Designing a minibinder for Nocardia ABC-three component system middle component 2

Target sequence: MNPLNSAIETGVRVLMLLTAAFPERLDLNQLVLLDHGLLHSADLGGPPSLHPPIPIRASGLGVRREAIESGLDVLIRADLACAGLSADGIRYWAGERADGFIGLLDSAYAASLHERALWVIDRYEGLDDAALRREFNTAVSHWTEEFHYPAVSTDGMG

Starting binder: SIEEKLEKILKESKDSDEFVEKVIKLLKKSKSEKDKKAAYAVMKENFPDEPGYFEIVFKFVEFMDN

This is the structural model for those sequences.
């Protein structure tokens, strides 16, 4: 897959999340979890998970932080999203041009992405990073245990 | 012709991502709605399992150019 095209697609999903959450400013950890919830909404008890007719963009075991960072980079370069420093690190929010760009998308797929973004933001409205992690860990932990293979960060428990 | 150029690009492209990248370069020169429609038709016919993907990429790149 072309890295630029992947970053653009991921970026557009992130933009939909930022627009749905506006004026709330989200950090990278929240976006990673919310993007997972957008794409895999059925895992969270929501509407059917979004998949093309052929599963071509499944992340396997979850949403990669690097992909979200690449998406944010293309959004900021396009002046569609803003970044700013807070006490807890960098936070992101939708820019003034965001609604205009999203309004240009006419496909059923884009509409489905937008609907899932609205759903996941509404469902997890107001949760900070720690609270969102707890909710997602509860919802996903059964499945992680079933697919769990690589050692997690506990390898360093000494 | 646009059809000939698109057929060449399709033949030279290993996947939809490469096709989209080359077509974007072609359309920047032309800026023709007819050529854009032809490109979308070729994309849908040859990569039918990505129904909205090319719309997102094309429209994002067009937006950045404005």

All structures and binding effects here are model predictions, and experiments might show something different.

Val20, on the binder's second helix, just grazes the target's Asn5. After V20H, does the binder bind more or less avidly?

Result: Less avidly, the prediction suggests, and the starting design remains the incumbent. No reliable binding pose emerges. A polar ring may fit poorly where a hydrophobic side chain sat.

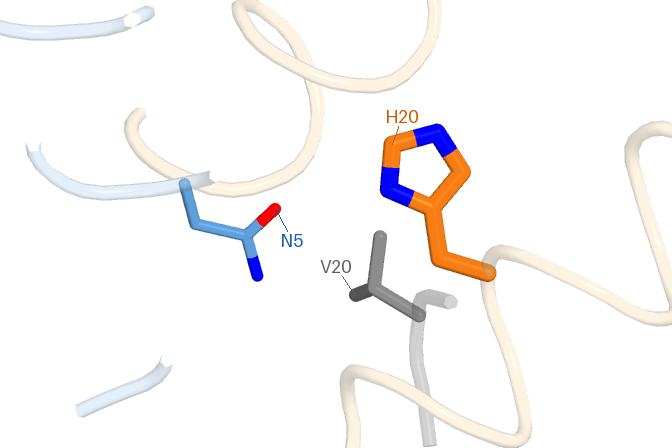
V20H beside target Asn5, with the old side chain gray, the new one orange and target residues blue. Throughout, dashed lines are the polar contacts of just the one model drawn; the text follows the consensus of the predictions, so the two can differ.

On the binder's fourth helix, Gly52 brushes target Ser107 and Tyr109, Glu55 hydrogen-bonds to target Asp106 and Ser107, and Ile56 rests against target Val12 and Tyr109. The binder's loop residue Asp15 makes no lasting contact. If D15G/G52L/E55D/I56T were made, would binding suffer?

Result: Yes, predicted binding suffers badly, with no dependable pose. Aspartate may be too short for those hydrogen bonds and threonine too polar for that patch, though neither is tested alone.

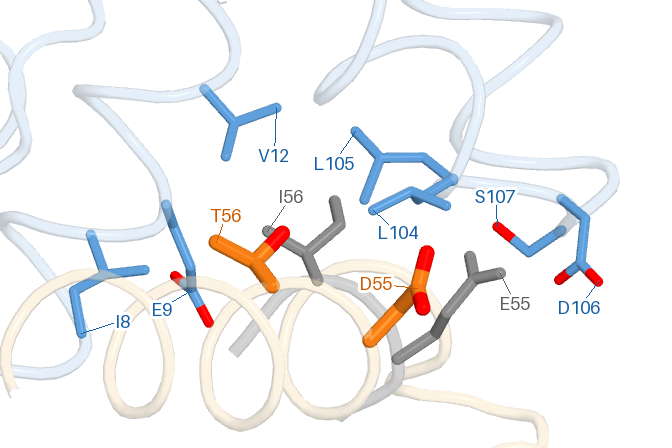
E55D and I56T near target Val12, Asp106 and Ser107.

Which way does V20I shift affinity, given binder Val20's faint contact with target Asn5?

Result: Upward, by prediction, and this variant becomes the incumbent. Ile20 still only skims Asn5, so contacts do not explain the gain. Its extra carbon may improve packing within the binder.

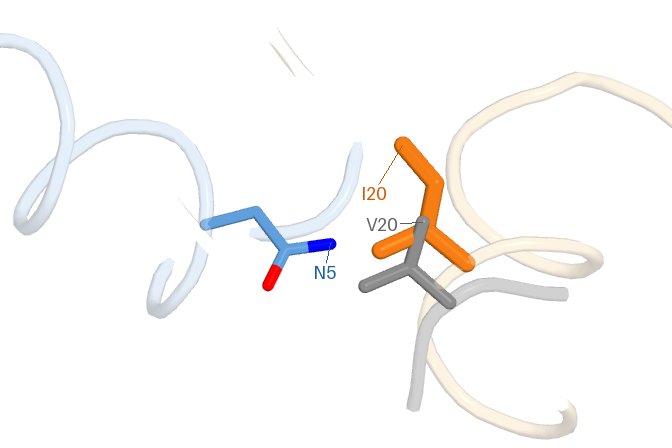
V20I beside target Asn5.

In the incumbent, Asp17 on the second helix lies against target Asn2, while loop residue Glu50 has no regular partner on the target. Does D17E/E50K push affinity up or down?

Result: Up, as modelled, and both mutations carry forward. Glu17 hydrogen-bonds to target Asn5, although binder Glu21 loses its bond to target Asn2. Lys50 makes no lasting contact. Glutamate's longer reach may help, but so might the charge reversal.

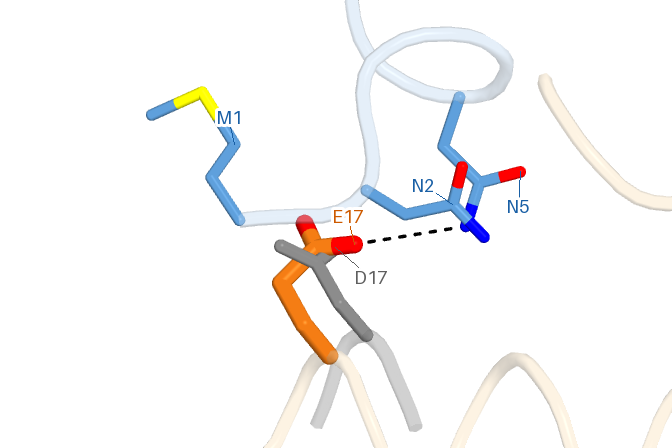
D17E near target Met1, Asn2 and Asn5.

Tyr53, on the binder's fourth helix, leans on target Asn5 and Glu9. Should Y53K be a priority when choosing binders to make?

Result: No, computed binding falls sharply. Lys53 forms a salt bridge with Glu9 and touches target Tyr109, but leaves Asn5. Binder Glu21 regains its bond to target Asn2, while binder Glu17 comes near the like-charged Glu9. In this setting, the salt bridge apparently cannot replace the ring's packing.

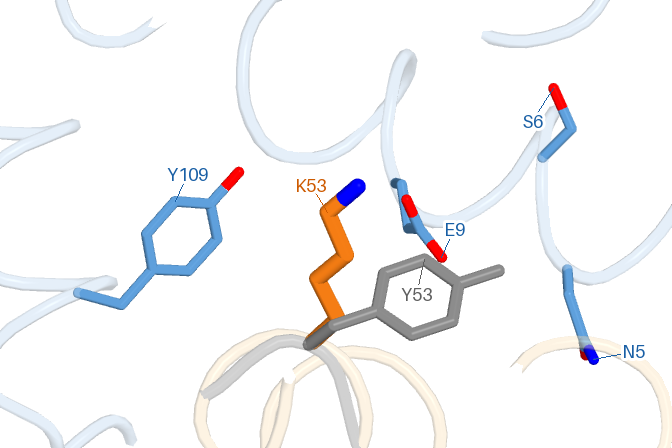
Y53K among target Asn5, Glu9 and Tyr109.

Binder Ile24, on the second helix, has no steady contact with the target, whereas binder Tyr53 meets target Asn5 and Glu9. Does I24V/Y53K compromise binding?

Result: Yes, predicted binding is severely compromised. Lys53 touches target Glu9 and Tyr109 without a salt bridge, and Val24 stays clear of the target. Trimming position 24 does not seem to offset the lost tyrosine.

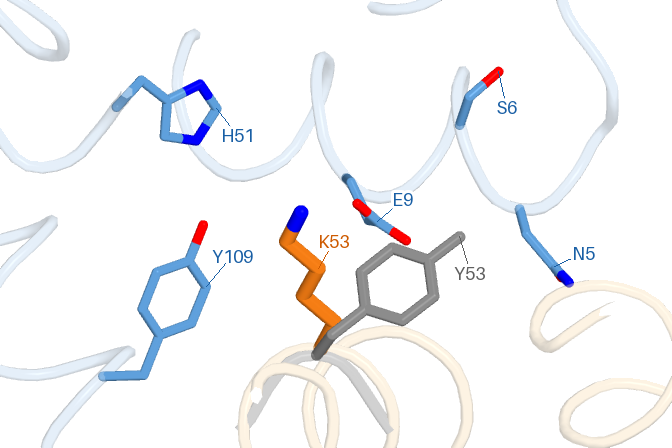
Y53K with target Asn5, Glu9, His51 and Tyr109.

Binder Phe60 sits among target Ile8, Val74, Ala78, Leu80 and Phe101, and its helix neighbour Phe63 lies on target Leu80, Arg97 and Phe101. Binder Ile56 touches target Val12, Leu105 and Tyr109, and binder Glu17 bonds to target Asn5. After E17D/I56V/F60T/F63E, is binding more or less avid?

Result: Far less avid, the model suggests, and it finds no convincing pose. Replacing both rings with polar or charged groups probably strips away much of the hydrophobic contact, though individual effects are unresolved.

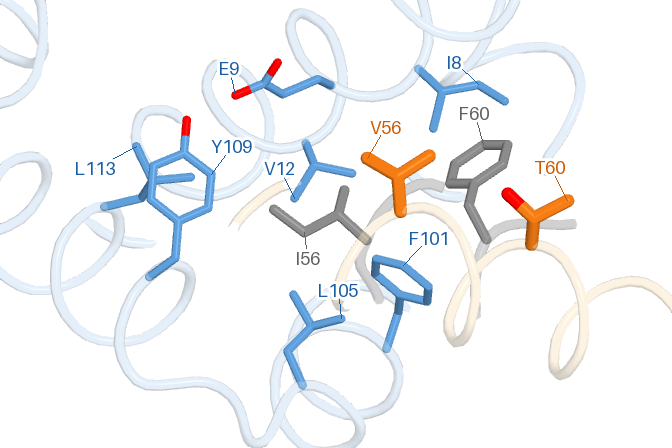
F60T and I56V, laid onto the earlier design's pose, near target Ile8, Val12 and Phe101.

Would binding suffer if E17I/F60R replaced the binder glutamate that bonds to target Asn5 and the binder phenylalanine in the pocket around target Ile8 and Phe101?

Result: Yes, it is expected to suffer greatly, and the pose becomes uncertain. Burying arginine's charge among nonpolar residues is a plausible cause, and isoleucine also lacks a hydrogen-bonding side chain.

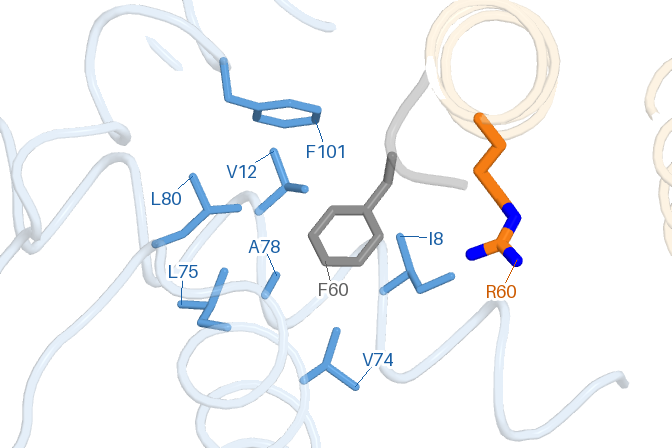
F60R, laid onto the earlier design's pose, among target Ile8, Val74, Leu80 and Phe101.

Binder Tyr53 still covers target Asn5 and Glu9. In which direction does Y53N move affinity?

Result: Steeply downward, by prediction. Asn53 touches only Glu9, and binder Ile56 loses contact with target Leu105. The small amide probably covers too little surface.

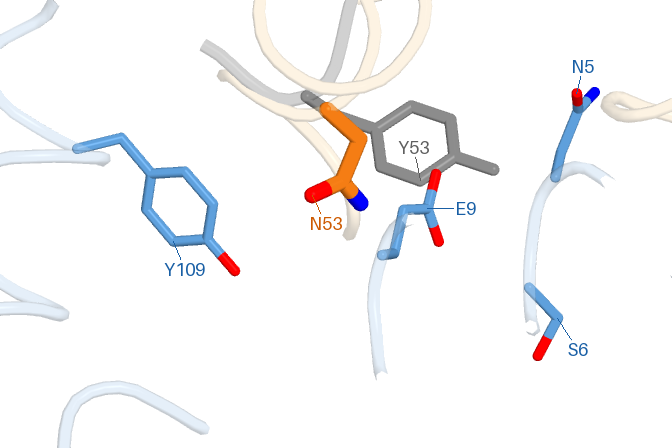
Y53N near target Asn5, Glu9 and Tyr109.

Binder Glu21 lightly touches target Asn2, and binder Gly52 skims target Ser107 and Tyr109. The binder's Tyr53 and Phe63 make fuller contacts, the first with target Asn5 and Glu9, the second with target Leu80, Arg97 and Phe101. Would E21I/G52D/Y53K/F63V push affinity up or down?

Result: Far down, as computed, with no trustworthy pose. Losing two aromatic contacts may be responsible, but the four mutations cannot be separated.

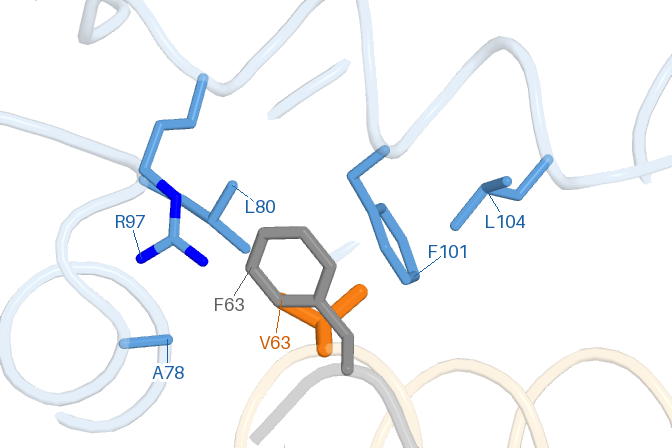
F63V, laid onto the earlier design's pose, near target Leu80, Arg97 and Phe101.

The binder's Ile24, and its fourth-helix residues Pro51 and Phe58, have no stable target contacts, while its Tyr53 lies on target Asn5 and Glu9. Does I24V/P51L/Y53K/F58L deserve priority?

Result: Yes, predicted binding rises, and this is the new incumbent. Lys53 keeps both contacts and forms a salt bridge with Glu9, while binder Glu17 gains a backbone hydrogen bond with Asn5. Val24, Leu51 and Leu58 stay off the target. Since I24V/Y53K fared badly, the difference lies with P51L, F58L or both, which may adjust the helix so that lysine sits better.

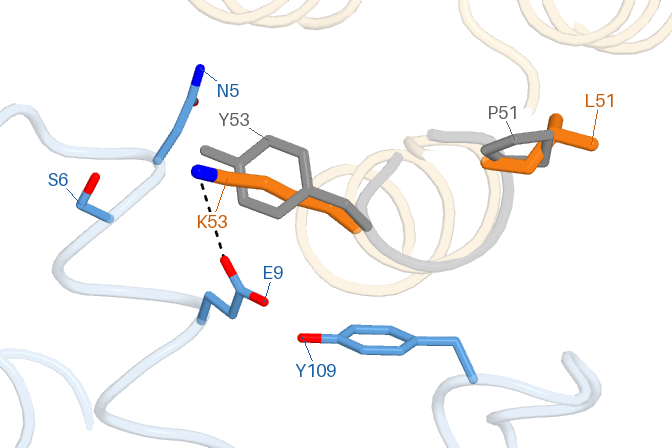
Y53K and P51L with target Asn5, Glu9 and Tyr109.

Binder Ile56 nestles against target Val12, Leu105 and Tyr109, and binder Phe63 against target Leu80, Arg97 and Phe101. Is binding compromised by I56L/F63H?

Result: Yes, heavily, according to the prediction. Leu56 keeps those partners and adds target Glu9. His63 hydrogen-bonds to the backbone of target Ala78 but loses Arg97. A polar ring may suit this largely nonpolar patch poorly, or leucine's different branching may spoil the fit.

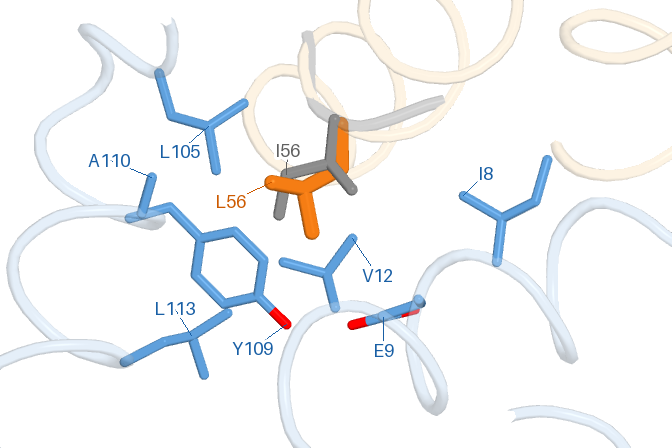
I56L among target Glu9, Val12, Leu105 and Tyr109.

After I56P replaces the binder isoleucine lying on target Val12, Leu105 and Tyr109, is binding more or less avid?

Result: Much less avid in the model, which settles on no clear pose. Proline lacks a backbone amide hydrogen, so it probably distorts the fourth helix as well as reducing hydrophobic contact.

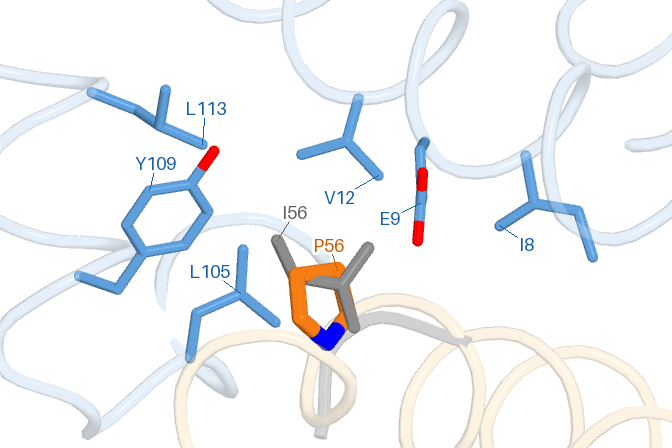
I56P near target Val12, Leu105 and Tyr109.

Binder Glu55 hydrogen-bonds to the backbone of target Asp106 and Ser107 and to the serine side chain, despite Asp106's like charge. Next door, binder Ile56 touches target Val12, Leu105 and Tyr109. Would binding suffer with E55F/I56V?

Result: Yes, a large loss is predicted, and no credible pose remains. Phenylalanine cannot reproduce the carboxylate's hydrogen bonds, and valine may underfill the adjacent patch.

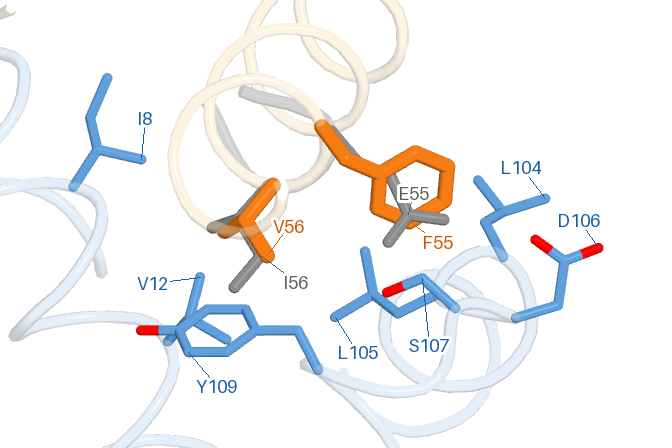
E55F and I56V near target Val12, Asp106, Ser107 and Tyr109.

On the fourth helix, binder Val57 touches target Asn5 and Ile8, and binder Phe60 fills the pocket lined by target Ile8, Val74, Ala78, Leu80 and Phe101. Which way does V57N/F60M shift affinity?

Result: Upward, as predicted, making this the incumbent. Asn57 keeps valine's contacts and adds a hydrogen bond to target Glu9, while Met60 keeps every pocket partner except Ala78. Binder Lys53 loses its salt bridge and Asn5 contact but reaches target Tyr109. Binder Ile56 trades target Leu105 for Glu9, which binder Glu17 also approaches. The new bond, methionine's flexible hydrophobic fit, or both could explain the gain.

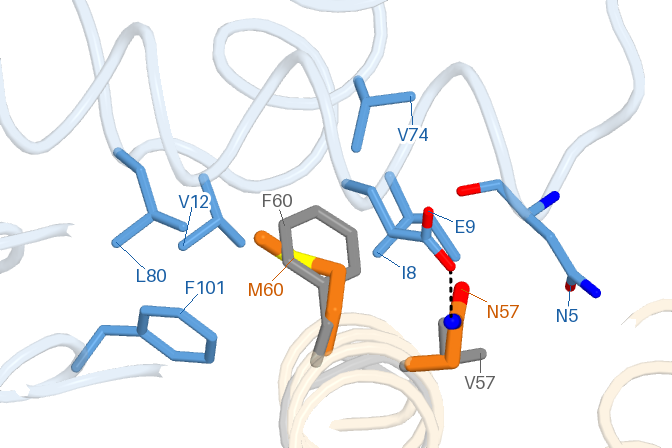
F60M and V57N among target Asn5, Ile8, Glu9, Val74 and Phe101.

Binder Ile20 and Glu21 both graze target Asn5, binder Glu55 bonds to target Asp106 and Ser107, and binder Met60 contacts target Ile8, Val74, Leu80 and Phe101. Does I20N/E21D/E55D/M60L push affinity up or down?

Result: Sharply down, by prediction, with no reliable pose, so the incumbent stands. Shortening Glu55 is again a suspect, but polarity at position 20 or a branched residue in the pocket could also contribute.

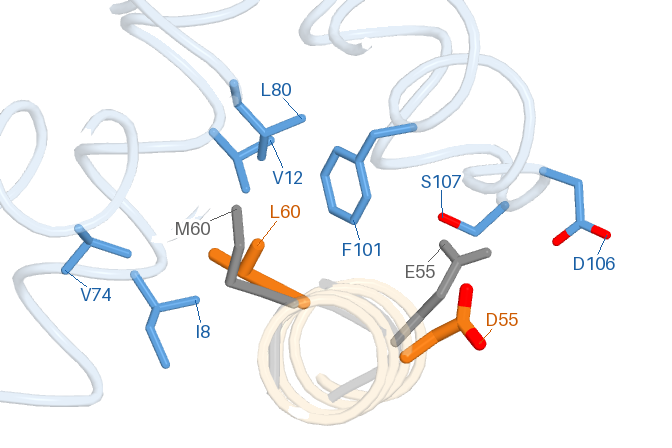
M60L and E55D near target Ile8, Phe101, Asp106 and Ser107.

The best design carries D17E/V20I/I24V/E50K/P51L/Y53K/V57N/F58L/F60M. It is predicted to bind far better than the starting design, and its interface is modelled with confidence.

Final binder: SIEEKLEKILKESKDSEEFIEKVVKLLKKSKSEKDKKAAYAVMKENFPDKLGKFEINLKMVEFMDN

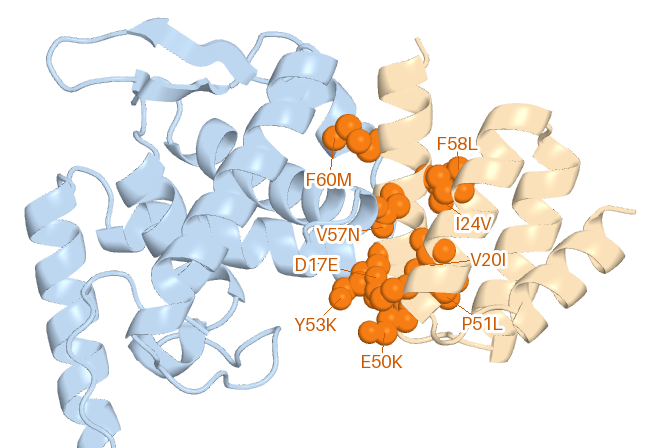
The final complex, with the target pale blue, the binder pale orange and side chains that differ from the start as orange spheres.

What does this target want from a binder? The predictions favor a helix presenting hydrophobic side chains: isoleucine at 56 against target Val12 and Tyr109, methionine or phenylalanine at 60 in the Ile8 and Phe101 pocket, and phenylalanine at 63 over target Leu80 and Arg97. Binder Met64, never varied, covers target Ala78.

Around these, the predictions favor polar partners. Binder Glu55 bonds to the target's Asp106 and Ser107 loop, and binder Lys59, also never varied, pairs with Asp106 and the backbone of target Leu104. Binder Asn57 bonds to target Glu9, and binder Glu17 to target Asn5. Position 20 does best with isoleucine. Position 53 suits tyrosine, with lysine succeeding only in designs that also carry Leu51 and Leu58.

The predictions argue against proline at 56, histidine at 20 and asparagine at 53. They also discourage replacing Glu55 or putting polar or charged residues at 56, 60 and 63, although that evidence comes only from combined mutations.